The target was a C2 domain-containing protein from Brassicaceae.

Target sequence: MSRESLLLSAEKPTPRERLGVSSASALGQKGMTTRKLEITAVSAEGLLIGGKPVKKNAFVAFDIAGNYSNRAMRTEVCGDYPVWKENLETEFSLPPEKKEGFMYVRVYCEISGGNDKHVVTARVPIKDFTGEYAPEGFLQCLSYRLWDDYGKRNGIVNFSARIVPISKPGLRPFWLR

Starting minibinder: MSEDLEYEARYDPEYGLQLKIRLRVAPNIFLTSSLPLDPGASIDEEVERFLRLYDERVRRFLR

Every structure and outcome described here reflects how a predictive model saw the interface, and none was measured in a laboratory.

## Glutamate 6 to arginine

The starting design served as the template, and the first variant changed glutamate 6 to arginine. Glu6, in the binder's first strand, only grazed the target's Tyr133. The predicted effect was negative. Arg6 lay against Tyr133 and hydrogen-bonded to it, so added contact did not explain the result.

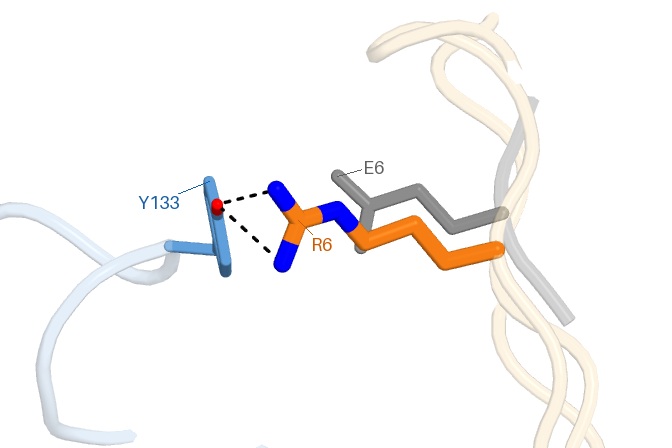
Glutamate 6 to arginine beside Tyr133, with the old side chain gray, the new one orange and target residues blue. Here and below, any dashes link polar atoms that lie close in one sampled model; the description keeps to bonds found in a majority of the models.

## Phenylalanine 30 to valine

Phe30, in the binder's third strand, rested on the target's Phe138 and Gln140, while its backbone hydrogen-bonded to Leu139 and Cys141. When it became valine, predicted affinity fell. Val30 preserved the backbone pairing and the Gln140 contact, but was probably too short to replace the aromatic packing on Phe138.

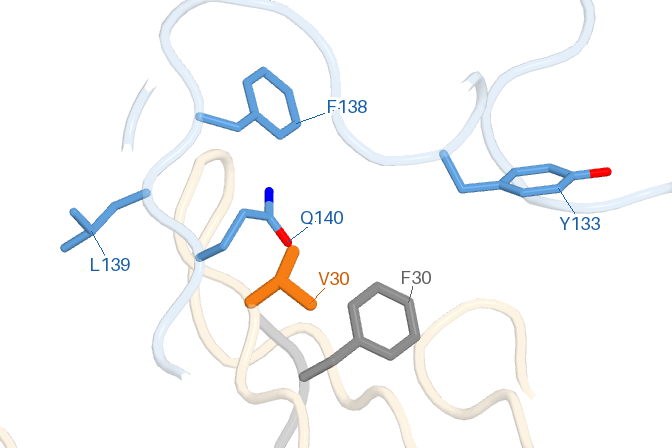
Phenylalanine 30 to valine, with the target's Tyr133, Phe138, Leu139 and Gln140.

## Aspartate 12 to alanine

Mutating aspartate 12 to alanine altered a first-strand residue that formed a salt bridge with the target's Arg123. By the model, this variant was far less likely to bind. No reliable pose emerged, suggesting that the charge pair helped to anchor the binder.

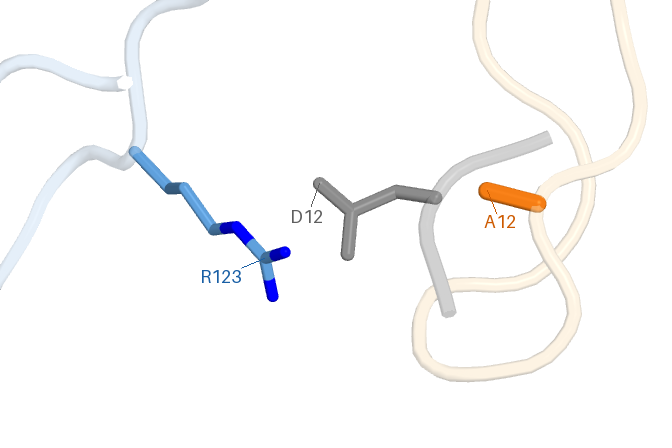
Aspartate 12 to alanine near the target's Arg123, with the variant laid onto the template's pose.

## Phenylalanine 61 to leucine

Near the end of the binder's helix, Phe61 sat against the target's Val42, Cys141, Asn158 and Phe159. Changing it to leucine lowered predicted affinity sharply, and the binder could not be placed with confidence. Leucine is also hydrophobic, but it presumably covered this patch less well than a broad, flat ring.

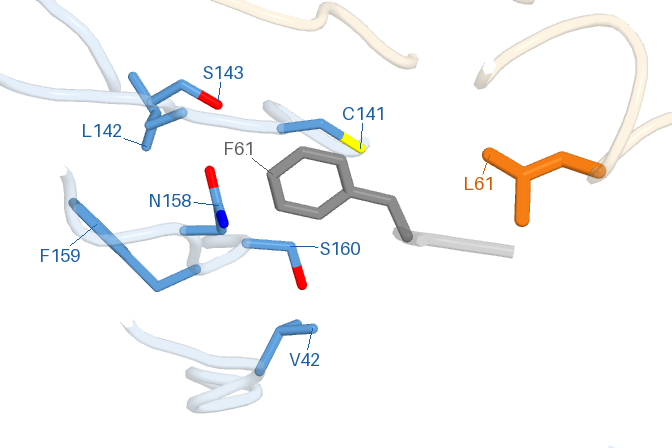
Phenylalanine 61 to leucine, overlaid on the template's pose, with the target's Val42, Cys141, Asn158 and Phe159.

## Glutamate 6 to leucine

The next mutation, glutamate 6 to leucine, returned to the residue that brushed the target's Tyr133. The variant was less likely to bind, by the model. Leu6 made no lasting contact with the target. Since arginine and leucine both lost ground, the acid may have contributed through overall charge or the binder's own fold.

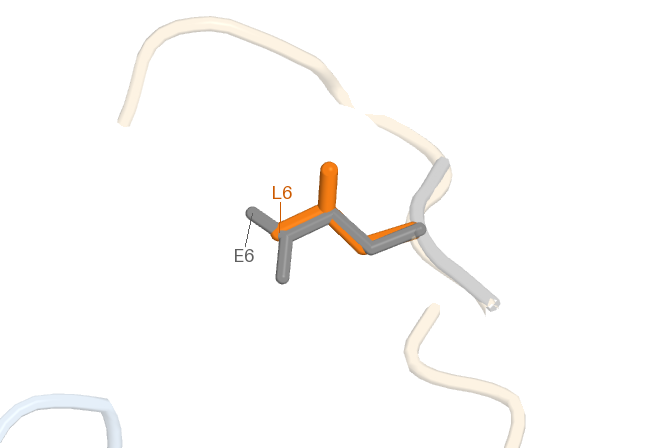
Glutamate 6 to leucine, with the old binder laid onto the new pose.

## Tyrosine 15 to phenylalanine

Tyr15, in the binder's second strand, leaned on the target's Trp147. Mutation to phenylalanine left predicted affinity essentially unchanged, and the template was retained. Phe15 met Trp147 as well, so in this background the ring appeared to suffice without its hydroxyl.

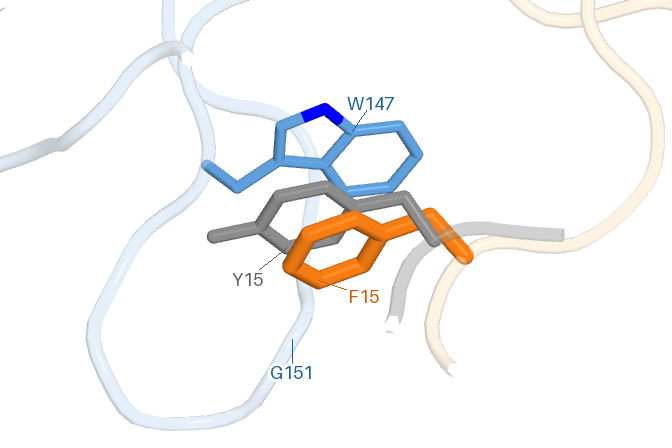
Tyrosine 15 to phenylalanine near the target's Trp147 and Gly151, with the old binder laid onto the new pose.

## Aspartate 12 to glutamine

This variant changed aspartate 12 to glutamine, at the salt bridge to the target's Arg123. The predicted effect was strongly negative, and no dependable pose was found. Glutamine can form hydrogen bonds but, like alanine, has no charge. Together the variants suggested that this site needed an acid and that polarity alone was insufficient.

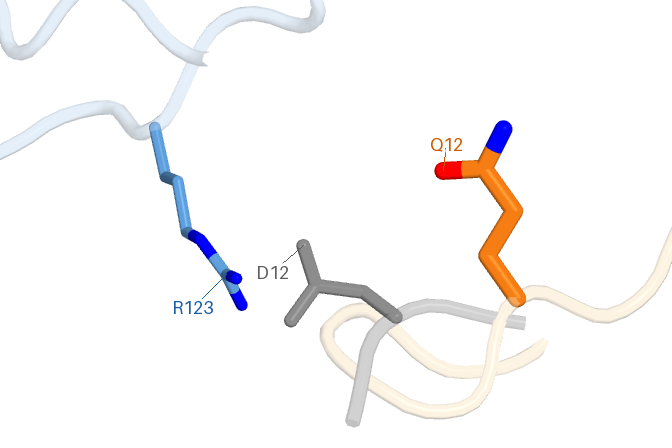
Aspartate 12 to glutamine beside the target's Arg123.

## Phenylalanine 30 to leucine

Mutating phenylalanine 30 to leucine replaced the ring lying on the target's Phe138 and Gln140. Predicted affinity declined. Leu30 reached both residues and kept the backbone pairing, but the pose shifted and the binder's Lys20 no longer packed against the target's Asp128. As with valine, an aliphatic side chain seemed to seat the binder less well than the ring did.

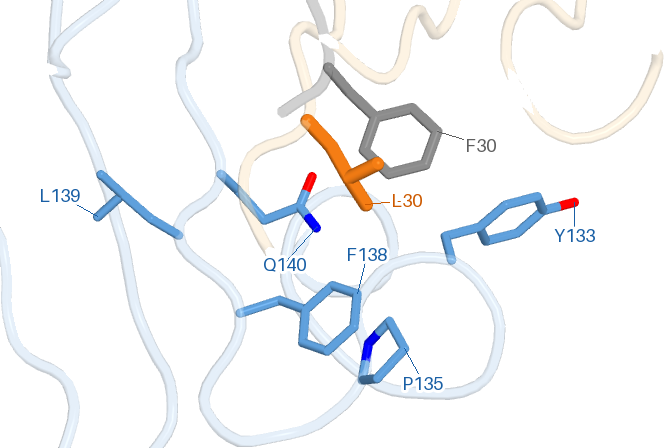
Phenylalanine 30 to leucine, with the target's Tyr133, Pro135, Phe138, Leu139 and Gln140.

## Arginine 57 to lysine

From the binder's helix, Arg57 donated a hydrogen bond to the target's Ser143. With the mutation of arginine 57 to lysine, predicted affinity rose, and this variant became the template. Lys57 had no persistent target contact, so the contacts did not account for the gain. Possibly the bulky guanidinium group had cost more to accommodate than its hydrogen bond returned.

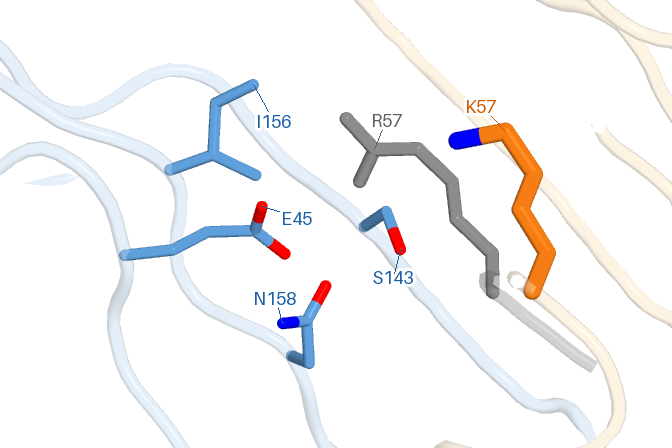
Arginine 57 to lysine, with the target's Glu45, Ser143, Ile156 and Asn158.

## Tyrosine 15 to phenylalanine with Lys57

On the new template, tyrosine 15 to phenylalanine again removed the hydroxyl from the ring touching the target's Trp147. This time the model judged the variant much less likely to bind and gave it no trustworthy pose. The contacts offered no explanation for the contrast. Tolerance of phenylalanine may have depended on the background, or the earlier prediction may have been fragile.

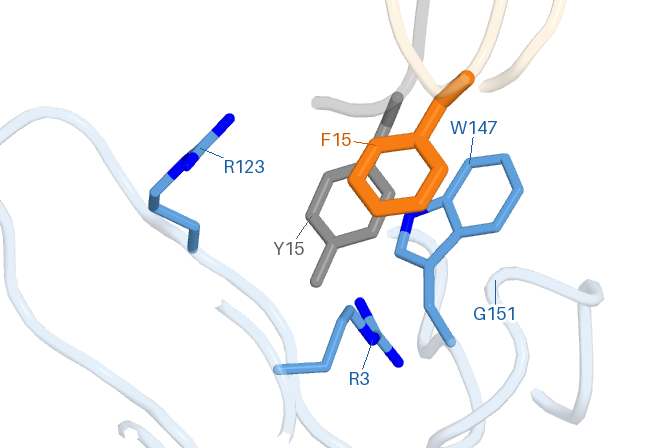
Tyrosine 15 to phenylalanine, with the target's Arg3, Arg123, Trp147 and Gly151.

## Phenylalanine 30 to valine with Lys57

Phenylalanine 30 to valine was also repeated, at the contact with the target's Phe138 and Gln140. Predicted affinity dropped steeply. Val30 again held the backbone pairing and touched Gln140 but missed Phe138, and the binder's Arg22 now lost its hydrogen bond to the backbone of the target's Tyr133. The ring may therefore have helped to hold neighboring contacts in place.

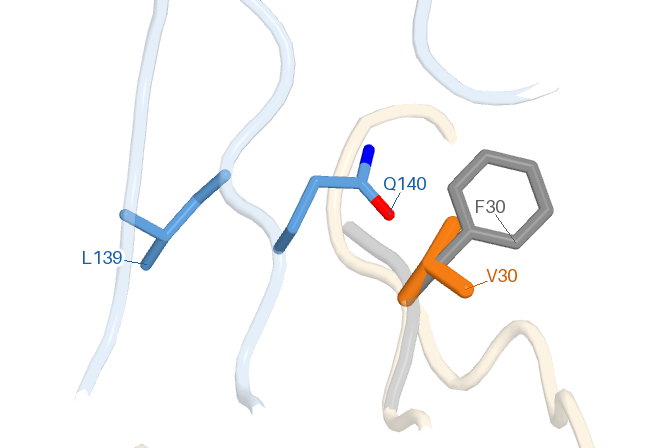
Phenylalanine 30 to valine near the target's Leu139 and Gln140, with the old binder laid onto the new pose.

## Phenylalanine 61 to proline

Mutating phenylalanine 61 to proline took away the helix residue covering the target's Val42, Cys141, Asn158 and Phe159. The predicted effect was large and negative, with the binder's placement left uncertain. Proline can disrupt a helix, but helix-friendly leucine had also fared badly, so loss of the ring was the likelier common cause.

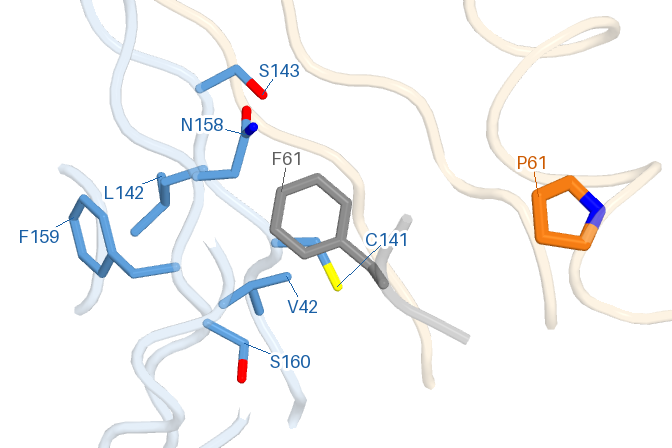
Phenylalanine 61 to proline, overlaid on the template's pose, with the target's Val42, Cys141, Asn158 and Phe159.

## Serine 33 to alanine

Ser33, in the binder's third strand, made only glancing contact with the target's Ser143. Changing it to alanine made binding far less likely, by the model, and no convincing pose remained. So faint a contact could hardly explain this. The hydroxyl may have supported the strand where it paired with the target.

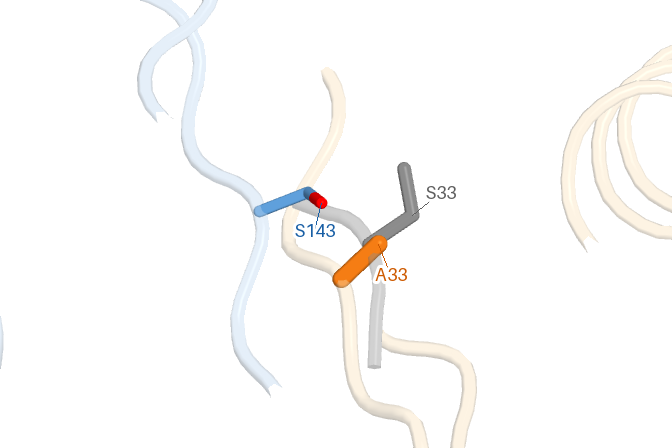
Serine 33 to alanine beside the target's Ser143.

## Arginine 60 to lysine

Arg60, in the binder's helix, formed a salt bridge with the target's Glu45. For arginine 60 to lysine the predicted effect was positive, and the mutation joined Lys57 in the template. Lys60 maintained the salt bridge. The charge pairing was thus the same, and the slimmer side chain may simply have fitted better.

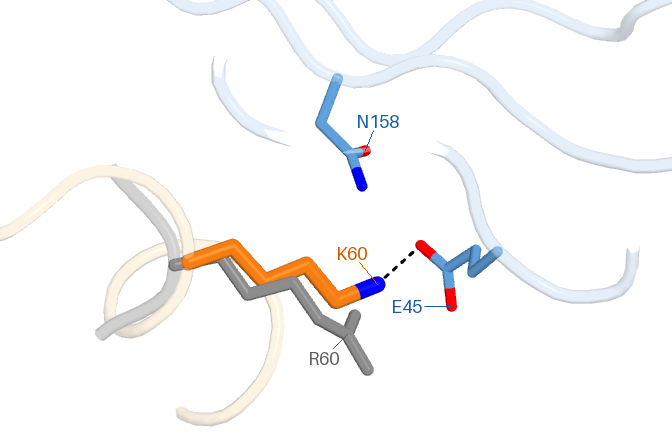
Arginine 60 to lysine, with the target's Glu45 and Asn158.

## Arginine 52 to glutamate

Mutating arginine 52 to glutamate reversed the charge of a helix residue that had no regular contact with the target. Predicted affinity increased, and the variant became the template. Glu52 also stayed clear of the target. Elsewhere, the binder's Lys60 settled against the target's Asn158, while the binder's Arg10 lost its packing on the target's Pro125. The benefit was probably indirect, perhaps through a better charge balance along the arginine-rich helix.

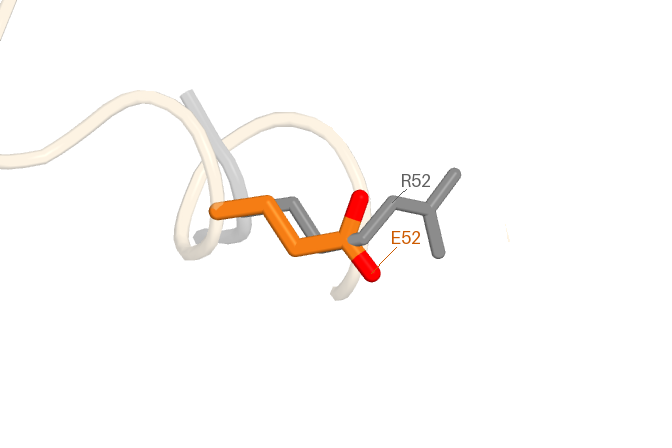
Arginine 52 to glutamate, with no target residue near enough to be drawn.

## Tyrosine 15 to methionine

Changing tyrosine 15 to methionine put a flexible chain in place of the ring on the target's Trp147. Predicted affinity went down. Met15 touched both Trp147 and Arg123, and the binder's Glu14 gained packing and a salt bridge with Arg123. These additions apparently did not compensate for the tyrosine. Given the mixed results with phenylalanine, both ring and hydroxyl may have contributed.

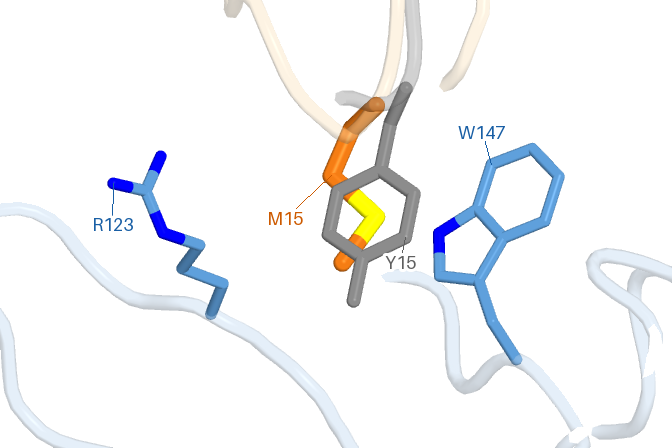
Tyrosine 15 to methionine near the target's Arg123 and Trp147, with the old binder laid onto the new pose.

## Threonine 32 to isoleucine

Thr32, in the binder's third strand, lay against the target's Leu142 and made backbone hydrogen bonds to Cys141 and Ser143. Its mutation to isoleucine had a negative predicted effect. Ile32 kept these contacts and also reached the target's Gln140 and Tyr144. The larger, nonpolar side chain may have crowded a partly polar site better suited to threonine.

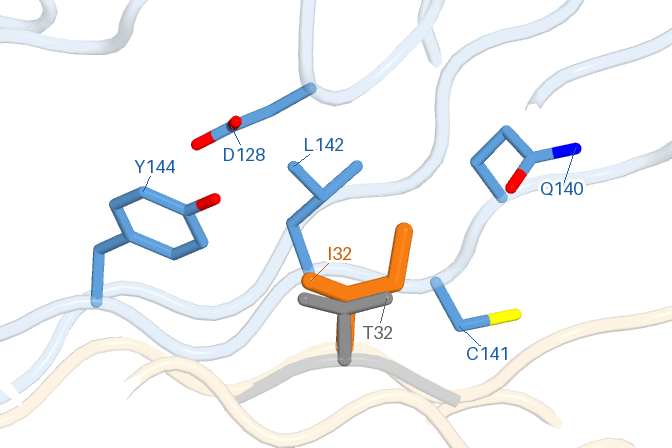
Threonine 32 to isoleucine, with the target's Asp128, Gln140, Cys141, Leu142 and Tyr144.

## Arginine 24 to tyrosine

In the binder's second strand, Arg24 just skimmed the target's Phe138. With arginine 24 changed to tyrosine, the variant was much less likely to bind, by the model. Tyr24 found no stable target contact, and the pose moved. The binder's Glu14 gained a salt bridge to the target's Arg123, but the binder's Ser34 lost its backbone hydrogen bond to the target's Arg145. Weakened strand pairing was a plausible cause of the loss.

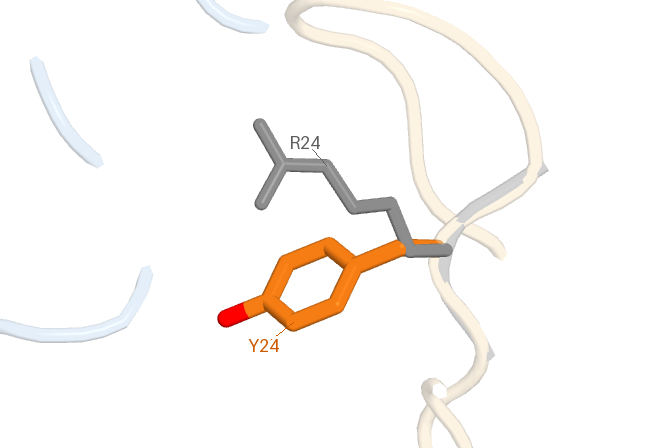
Arginine 24 to tyrosine, with the old binder laid onto the new pose.

## Arginine 22 to proline

Arg22, also in the second strand, packed against the target's Tyr133 and hydrogen-bonded to its backbone. Mutating it to proline sent predicted affinity sharply down and left no credible pose. Proline could not reproduce the arginine's reach and, lacking a backbone NH, probably disturbed the binder's sheet as well.

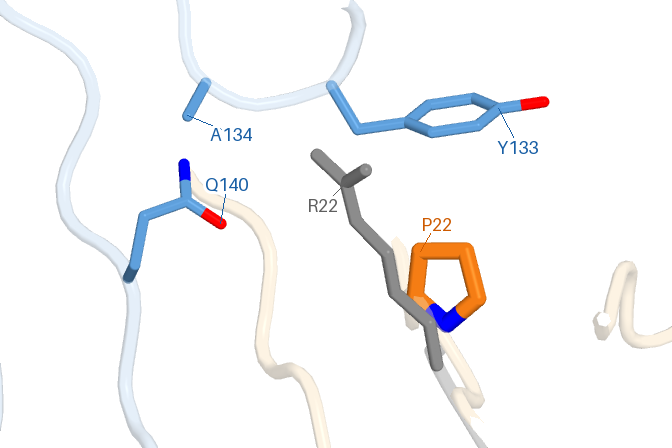
Arginine 22 to proline, with the target's Tyr133, Ala134 and Gln140.

## What the target favored

The best design carried arginine 57 to lysine, arginine 60 to lysine and arginine 52 to glutamate, all in the helix. By the model, it was far more likely to bind than the starting design, and its interface was predicted with confidence.

Final minibinder: MSEDLEYEARYDPEYGLQLKIRLRVAPNIFLTSSLPLDPGASIDEEVERFLELYDEKVRKFLR

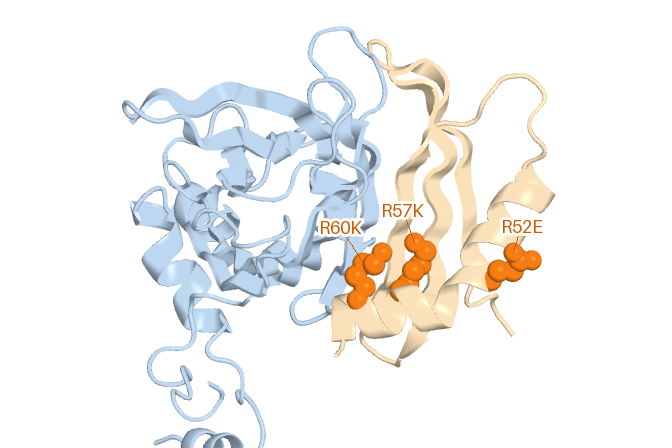
The final complex, with the target pale blue, the binder pale orange and the side chains that differ from the start as orange spheres.

The predictions favored a binder that extended the target's sheet, with the backbones of Asn28, Phe30, Thr32 and Ser34 pairing along the target from Leu139 to Arg145. Around this pairing they favored aromatic side chains: Phe30 on the target's Phe138, Tyr15 on its Trp147, and Phe61 on the patch around its Val42 and Phe159. Small hydroxyl-bearing residues were preferred at binder positions 32 and 33.

Complementary charges completed the modelled interface. The binder needed an acid at position 12 for the target's Arg123, and lysine at 60 suited the target's Glu45. The binder's Arg10 and Lys20 paired with the target's Asp128, and its Asp38 with Arg153, although these were never mutated. Lysine at 57 and glutamate at 52 were favored without steady target contact, as were the original Glu6 and Arg24 despite their faint contacts. The binder's Glu56 remained close to the target's like-charged Glu45, an untested possible weakness.

The predictions argued against replacing the aromatic rings with nonaromatic side chains, neutralizing Asp12, or putting proline in place of Arg22 or Phe61. They also gave no reason to pursue contacts for their own sake, since Arg6, Met15 and Ile32 each touched more of the target and each lowered predicted affinity.